How does an antibody grip a surface that is part greasy and part acidic? This site, on a DUF2188 domain-containing protein from Gammaproteobacteria, sets exposed hydrophobic side chains near carboxylates and open backbone. Covering the former pays, but burying the latter costs energy unless they find polar partners.

The target: MSPASTSPSLTPGEARTECVGYLALIWVGTRLPLKVLTSAAGHYIGTIDNEGPVSRESIEYFPSDEAATHALATGAWTQRLHP

The starting antibody Fv: VH: EVQLVESGAEVVKPGASVKMSCKASGYILEPAIVHWIKQTPGQGLEWIGAINTEFGVTSYTQKFKVKATLTSDKSSSTAYMQLSSLTSEDSAVYFCARFRDNRARKKSYWGQGTSVTVSS VL: DIVMTQSPASLTVSLGQRATISCRASKSFGDDIRRRIHWYQQRPGQPPKLLIYLASKLASGVPARFNGSGSGTDFTLNIHPVEEEDAATYYCQHYHLNLLTFGSGTKLEIK

The two are predicted to dock like this:
Amino acid sequence: MSPASTSPSLTPGEARTECVGYLALIWVGTRLPLKVLTSAAGHYIGTIDNEGPVSRESIEYFPSDEAATHALATGAWTQRLHP
Amino acid sequence: EVQLVESGAEVVKPGASVKMSCKASGYILEPAIVHWIKQTPGQGLEWIGAINTEFGVTSYTQKFKVKATLTSDKSSSTAYMQLSSLTSEDSAVYFCARFRDNRARKKSYWGQGTSVTVSS
Amino acid sequence: DIVMTQSPASLTVSLGQRATISCRASKSFGDDIRRRIHWYQQRPGQPPKLLIYLASKLASGVPARFNGSGSGTDFTLNIHPVEEEDAATYYCQHYHLNLLTFGSGTKLEIK
């Protein structure tokens, strides 16, 4: 059976429940797992592939890897809706 | 290989609206993100916005948020752009484009362009 | 909004010489933006064609005389040796998710 018969219904909440990046799925078309990433602005929840970071999914930047990891695990972060 | 075919040239009066189409054929990836780009004679490329044709989610440059409306019909693999309240500044060639992210390479697919002439 | 500043606006180069085109991003977003930077060639009457992606990688079918480089906010397209078929307008592009911005373009003429 073709994948077209199971067209995904996608909301930010559904992407979050599957632990995938909402913005990456909408604007790149790839289901990428949510991970803690680091930038000069701080740690954040985002997605990455073999070419590097793809999306920042959290509004928040966290002061440490531990803080971001805890936020990801507990859901204490806010999904960005626009890149 | 994807081909993008745009609708034909338009000559329209100031104040009117125009709706152009961008139909994809060949091998089609799901979801499709279609970008729209304006080019005036002697000027550069100006991004208008994009639509995810699977979910209908749109994004626009601030300049075009009122001017342009992006829609799609995923069953026909066609994206549309409507331009409203046309003025002479809207006379341009309008491209649709898709940017395929194949993790080893990137590709771009462009339509041939739709010429819009706003003439009194 | 990111602005891509491109220079020069036009350039005339002798056959076989080097053309150098510069592109500067208005911000780096705190990270390496090389993965967001691409270069396009547009010949008159044609849509743009991808030349360079991820700042430095050649697109399929693009000859090795095209070379992209840069880091931070400053990026360069070099063409050496310049050939007659290279007469075109060149654009840098910042592309991230759905957001896309082109530089103002550089018209290359061959003398």
């Amino acid at each position: 059976m073709s994948p077209a018969s199971t067209s995904p219904s996608l909301t930010p909440g559904e992407a979050r429940t599957e632990c995938v990046g909402y913005l990456a799925l909408i604007w790149v078309g790839t289901r990428l797992p949510l991970k803690v990433l680091t930038s000069a602005a701080g740690h954040y929840i985002g997605t990455i592939d073999n070419e590097g970071p793809v999306s920042r999914e959290s509004i928040e930047y966290f002061p440490s890897d531990e803080a971001a990891t805890h936020a990801l695990a507990t859901g204490a972060w806010t999904q960005r809706l626009h890149p | 290989e994807v081909q993008l075919v745009e609708s034909g040239a338009e000559v329209v009066k100031p104040g009117a609206s125009v709706k152009m189409s961008c139909k994809a054929s060949g091998y089609i990836l799901e979801p499709a993100i279609v970008h729209w780009i304006k080019q005036t004679p002697g000027q550069g490329l100006e991004w208008i916005g994009a639509i995810n044709t699977e979910f209908g989610v749109t994004s626009y440059t601030q300049k075009f948020k009122v001017k342009a409306t992006l829609t799609s019909d995923k069953s026909s693999s066609t994206a549309y752009m409507q331009l409203s309240s046309l003025t002479s500044e809207d006379s341009a060639v309008y491209f649709c484009a898709r940017f395929r992210d194949n993790r080893a390479r990137k590709k771009s697919y462009w339509g041939q362009g739709t010429s819009v002439t706003v003439s009194s | 909004d990111i602005v891509m500043t491109q220079s020069p606006a036009s350039l005339t180069v002798s056959l076989g010489q080097r053309a150098t085109i510069s592109c500067r991003a208005s911000k780096s977003f705190g990270d390496d933006i090389r993965r967001r930077i691409h270069w396009y060639q547009q010949r008159p009457g044609q849509p743009p064609k991808l030349l360079i992606y991820l700042a430095s990688k050649l697109a399929s079918g693009v000859p090795a005389r095209f070379n992209g480089s840069g880091s931070g906010t400053d990026f360069t397209l070099n063409i050496h040796p310049v050939e007659e078929e290279d007469a075109a307008t060149y654009y840098c592009q910042h592309y991230h998710l759905n957001l896309l911005t082109f530089g103002s373009g550089t018209k290359l003429e061959i003398k």

HC and LC mark the antibody's heavy and light chains, each numbered sequentially. Every structure and binding outcome here is computed, not measured. Each round edits the parent, the best design so far.

## Round 1: HC 33

HC Ile33 rests against the target's Trp27. If I33F were the only change, would predicted binding stay the same? No, it falls sharply, and no reliable pose emerges. The ring is probably too bulky for this space.

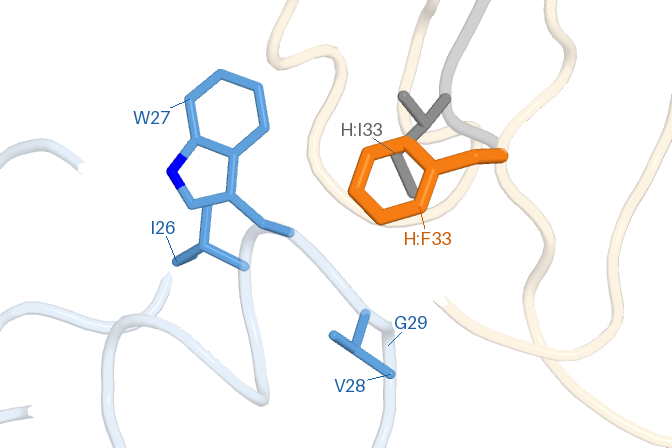
HC I33F near target Trp27, with the old side chain gray, the new one orange and target residues blue. Only one of the repeated predictions is pictured each time, with dashes for its possible hydrogen bonds; the text counts only contacts that most of the models share.

## Round 2: HC 31 and 52

HC Pro31 touches target Gly29, and HC Asn52 hydrogen-bonds to the backbone of target Ile26. What do P31T and N52I do to the modelled interaction? They loosen it greatly, leaving no trustworthy pose. Isoleucine cannot make that hydrogen bond, though either edit could be responsible.

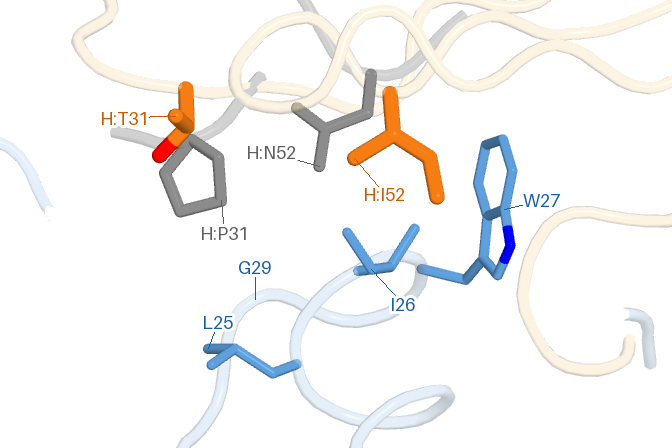
HC P31T and N52I, laid onto the parent's pose, near target Ile26 and Gly29.

## Round 3: HC 33

Would skipping HC I33T, at the isoleucine against target Trp27, mean missing a better binder? No, predicted binding declines. Threonine still reaches the ring, but likely offers too little greasy surface.

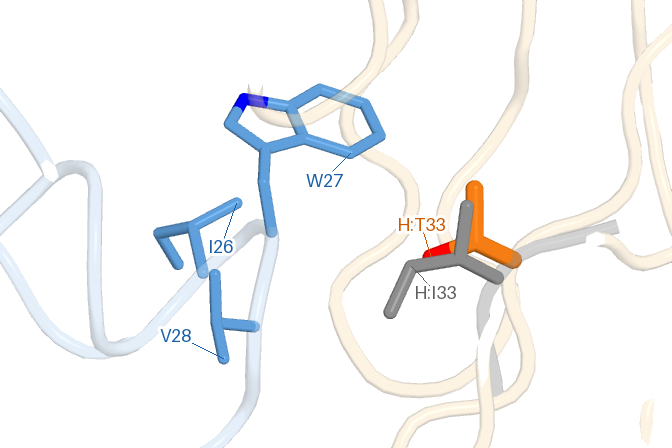
HC I33T beside target Trp27.

## Round 4: HC 54 and LC 35

HC Glu54 grazes target Pro8. LC Arg35 lies against target Glu51 and Gly52, hydrogen-bonding to Glu51's backbone. With HC E54D and LC R35I, would predicted binding hold? Yes, it is about the same, and the parent stays. Asp54 makes no lasting contact and Ile35 only brushes target Pro53, so the arginine may contribute little overall.

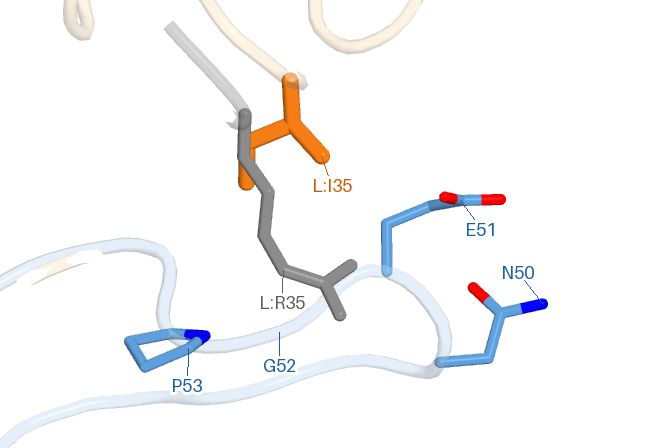
LC R35I near target Glu51, Gly52 and Pro53.

## Round 5: HC 55 and LC 35

HC Phe55 covers target Leu10 and Ile26, while LC Arg35 holds Glu51's backbone. What do HC F55G and LC R35N do? They tighten the predicted interaction, and this becomes the parent.

The pose shifts. Gly55 has no steady contact, but Asn35 hydrogen-bonds to the backbone of both Glu51 and Pro53. HC Glu54 settles onto target Pro8, and LC Asn98 leaves target Pro83. A short amide plausibly suits this loop, though the two edits share the credit.

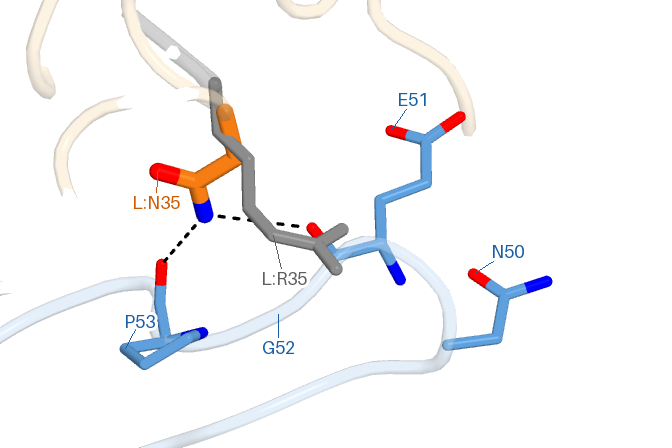
LC R35N near target Glu51, Gly52 and Pro53.

## Round 6: HC 52 and 100

HC Asn52 now touches target Trp27 as well as bonding to Ile26; HC Arg100 has no stable target contact. Would passing over N52I with R100A cost us a better binder? No, predicted binding plunges and the pose becomes uncertain. The lost hydrogen bond is a suspect, but Arg100 could matter indirectly.

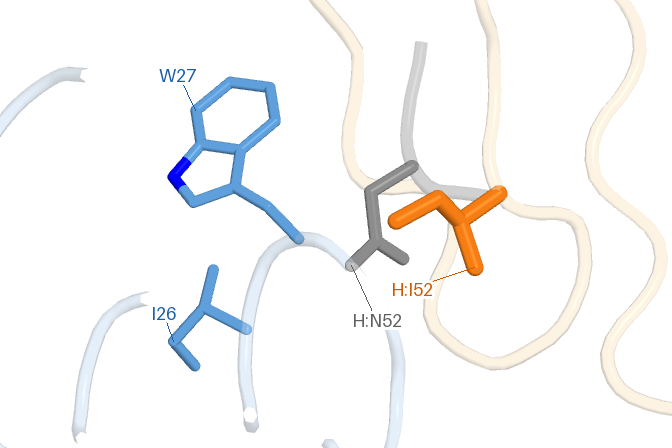
HC N52I near target Ile26 and Trp27.

## Round 7: HC 52

If HC N52I alone replaced that asparagine at Ile26 and Trp27, would predicted binding be unchanged? No, it drops steeply, again without a dependable pose. This edit is enough by itself, probably because it leaves Ile26's backbone without a polar partner.

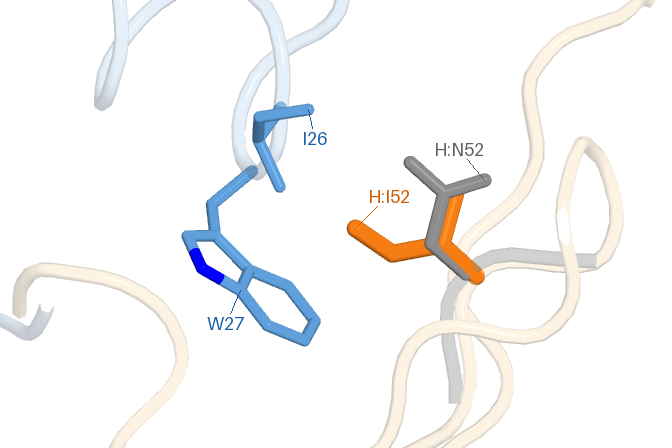
HC N52I, laid onto the parent's pose, near target Ile26 and Trp27.

## Round 8: HC 31

What does HC P31T do alone, at the proline touching target Gly29? It loosens the modelled interaction. Threonine keeps no steady contact, and proline's rigidity may have helped hold the loop in place.

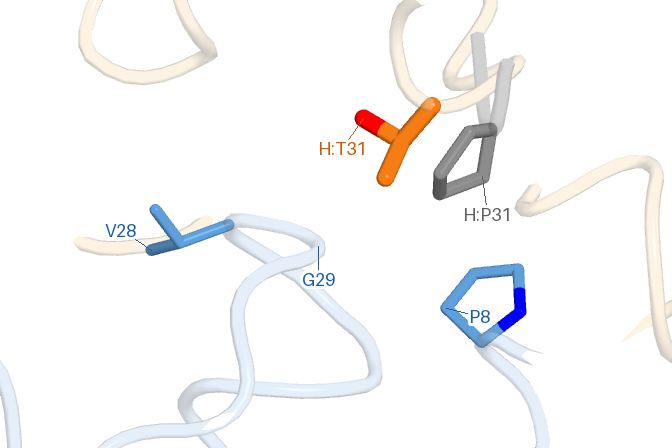
HC P31T near target Val28 and Gly29.

## Round 9: HC 105 and LC 35

HC Arg105 forms salt bridges with target Asp49 and Glu51, and LC Asn35 binds the nearby backbone. Would omitting HC R105Y with LC N35D mean missing an improvement? No, predicted binding weakens.

Tyr105 loses steady contact, Asp35 only skims the loop, and LC Leu54 leaves Glu51. HC Arg103 gains contact with Glu51 and backbone bonds to Gly52 and Pro53, without making up the loss. Removing a positive charge and adding a negative one likely both clash with this acidic loop.

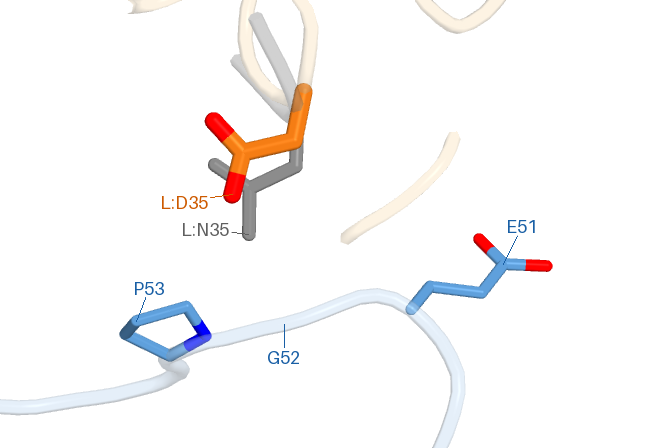
LC N35D near target Glu51, Gly52 and Pro53.

## Round 10: LC 54 and 97

LC Leu54 leans on target Glu51; LC Leu97 nestles among target Trp27, Val54, Ser55 and Pro83. Would predicted binding be the same with L54Y and L97I? No, it is far weaker, with no credible pose. Tyrosine's bulk or isoleucine's branching near the backbone could spoil the fit.

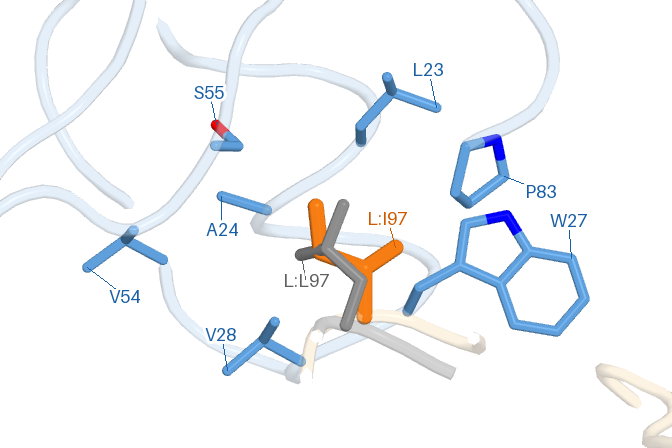
LC L97I among target Trp27, Val54, Ser55 and Pro83.

## Round 11: HC 52 and LC 99

HC Asn52 bonds to Ile26's backbone, and LC Leu99 touches target Pro83. How do HC N52E and LC L99M affect the modelled interaction? They loosen it severely, and no pose is convincing. Glutamate is longer and lacks asparagine's hydrogen-bond donor, a plausible cause, although methionine's share is unknown.

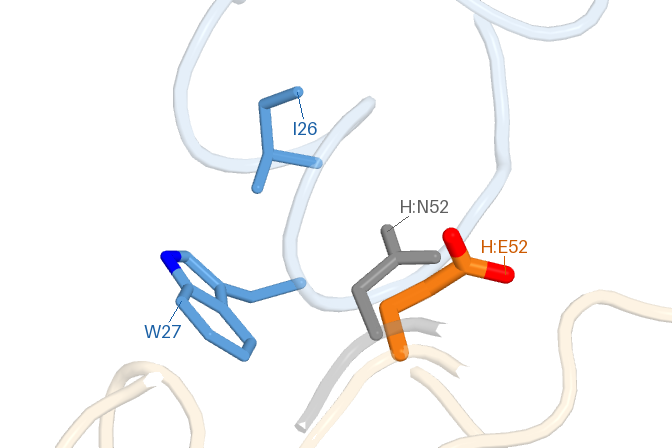
HC N52E, laid onto the parent's pose, near target Ile26 and Trp27.

## Round 12: HC 55

HC Gly55 makes no lasting target contact. Would leaving out G55Y forfeit a better binder? No, predicted binding declines. Tyrosine covers Leu10 and Ile26 as phenylalanine did, but HC Pro31 loses Gly29 and HC Glu54 loses Pro8. A ring here may keep its neighbours from seating.

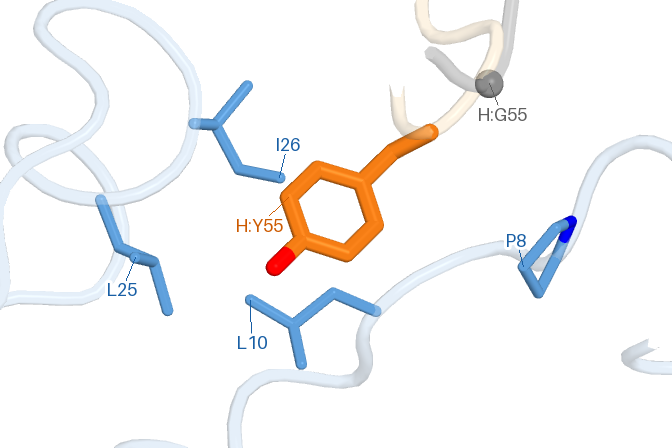
HC G55Y near target Pro8, Leu10 and Ile26.

## Round 13: HC 58 and 100

HC Thr58 just brushes target Trp27, and HC Arg100 has no steady contact. Would T58Y with R100L leave predicted binding as it is? No, it falls a long way, with no reliable pose. The contacts don't explain why.

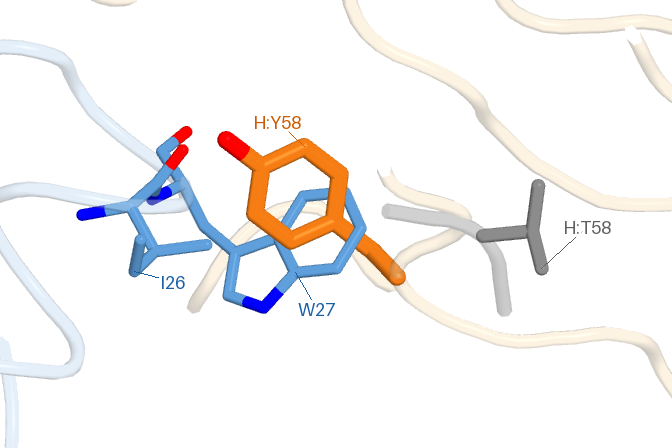
HC T58Y, laid onto the parent's pose, near target Ile26 and Trp27.

## Round 14: LC 35

LC Asn35 bonds to the backbone of Glu51 and Pro53. What does reverting it with N35R do? It loosens the predicted interaction. Arginine only grazes the loop, so asparagine earns its place in this parent, apparently through backbone bonds that are worth more here than a positive charge.

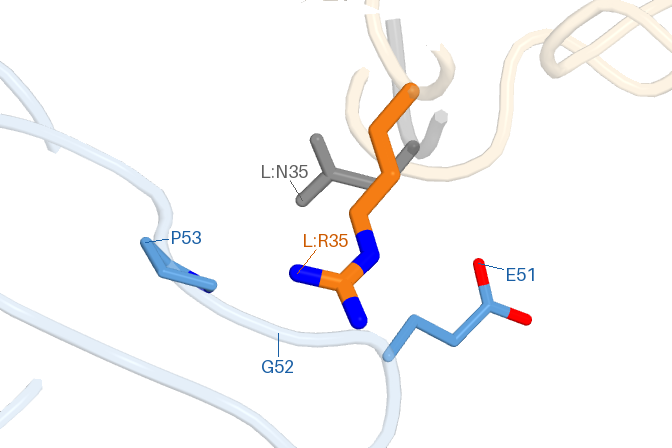
LC N35R near target Glu51, Gly52 and Pro53.

## Round 15: HC 58 and LC 30

HC Thr58 lightly touches Trp27, and LC Gly30 shares a backbone-to-backbone hydrogen bond with target Ala40. Would dropping HC T58P with LC G30N mean missing a better binder? No, predicted binding is much weaker.

Pro58 still grazes Trp27, but Asn30 loses Ala40, LC Asn35 loses its Pro53 bond, and LC Leu97 leaves Val54. Swapping out glycine or introducing proline could distort the backbone.

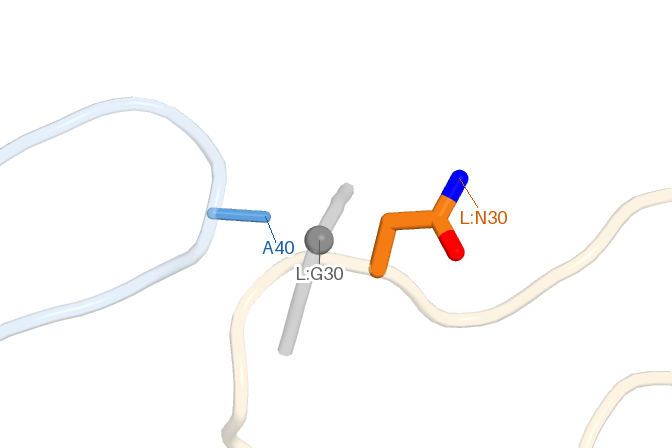
LC G30N near target Ala40.

## Round 16: LC 98

LC Asn98 sits against target Trp27. If N98T were the only difference, would predicted binding stay level? No, it rises, giving a new parent. Threonine touches both Trp27 and Pro83, and its methyl group probably suits these rings. Next door, LC Leu97 trades Trp27 and Val54 for target Leu23.

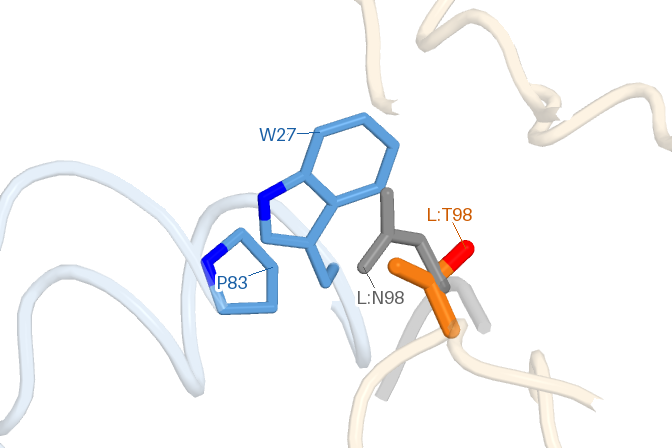
LC N98T beside target Trp27 and Pro83.

## Round 17: LC 97

LC Leu97 now contacts target Leu23, Ser55 and Pro83. What does L97G do to the modelled interaction? It loosens it drastically, and no dependable pose remains. Removing the side chain likely leaves a hollow and a floppier loop.

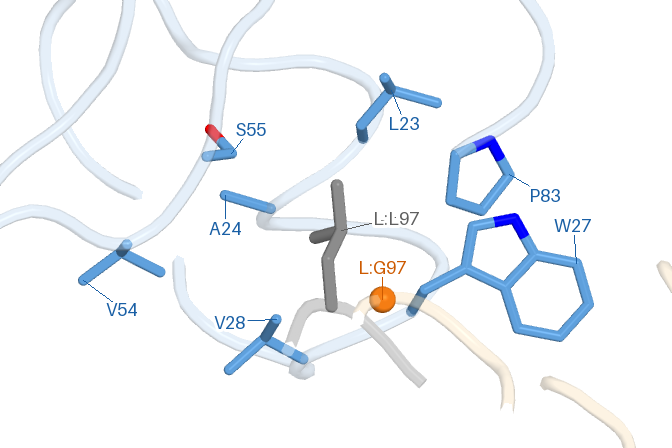
LC L97G near target Leu23, Ser55 and Pro83.

## What this target wants

The best design comes from round 16 and carries HC F55G, LC R35N and LC N98T. It is predicted to bind far better than the start, with moderate confidence in the modelled interface.

Its sequence: VH: EVQLVESGAEVVKPGASVKMSCKASGYILEPAIVHWIKQTPGQGLEWIGAINTEGGVTSYTQKFKVKATLTSDKSSSTAYMQLSSLTSEDSAVYFCARFRDNRARKKSYWGQGTSVTVSS VL: DIVMTQSPASLTVSLGQRATISCRASKSFGDDIRNRIHWYQQRPGQPPKLLIYLASKLASGVPARFNGSGSGTDFTLNIHPVEEEDAATYYCQHYHLTLLTFGSGTKLEIK

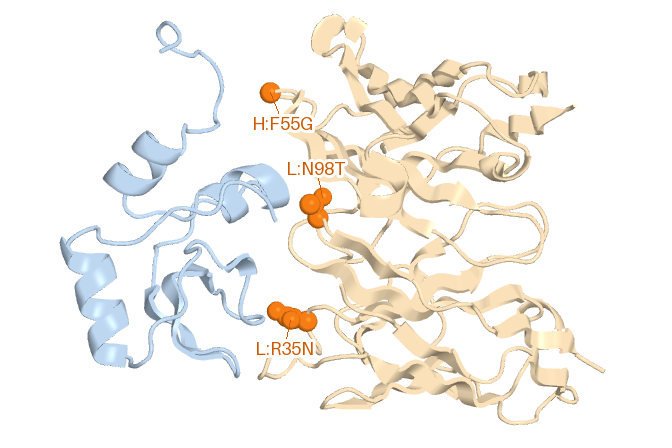
The final complex, target pale blue and binder pale orange, with side chains that differ from the start as orange spheres.

The predictions favor closely fitted, modestly sized side chains on the hydrophobic patch. HC Ile33, Val57 and Ser59 surround target Trp27, LC Thr98 spans Trp27 and Pro83, and LC Leu97 and Leu99 extend the cover, with Leu97 reaching Leu23.

For exposed backbone, they favor short amides: HC Asn52 at Ile26 and LC Asn35 at Glu51 and Pro53. HC Asn102 makes a similar bond at Val28, though it goes untested. The acidic side chains pair with arginines, HC Arg103 with Asp49 and HC Arg105 with Glu51.

The models argue against replacing HC Asn52 or Pro31, putting phenylalanine or threonine at HC 33, stripping LC Leu97, or making the binder more negative opposite the acidic loop. They also prefer glycine to tyrosine at HC 55, where added contact comes at the neighbours' expense.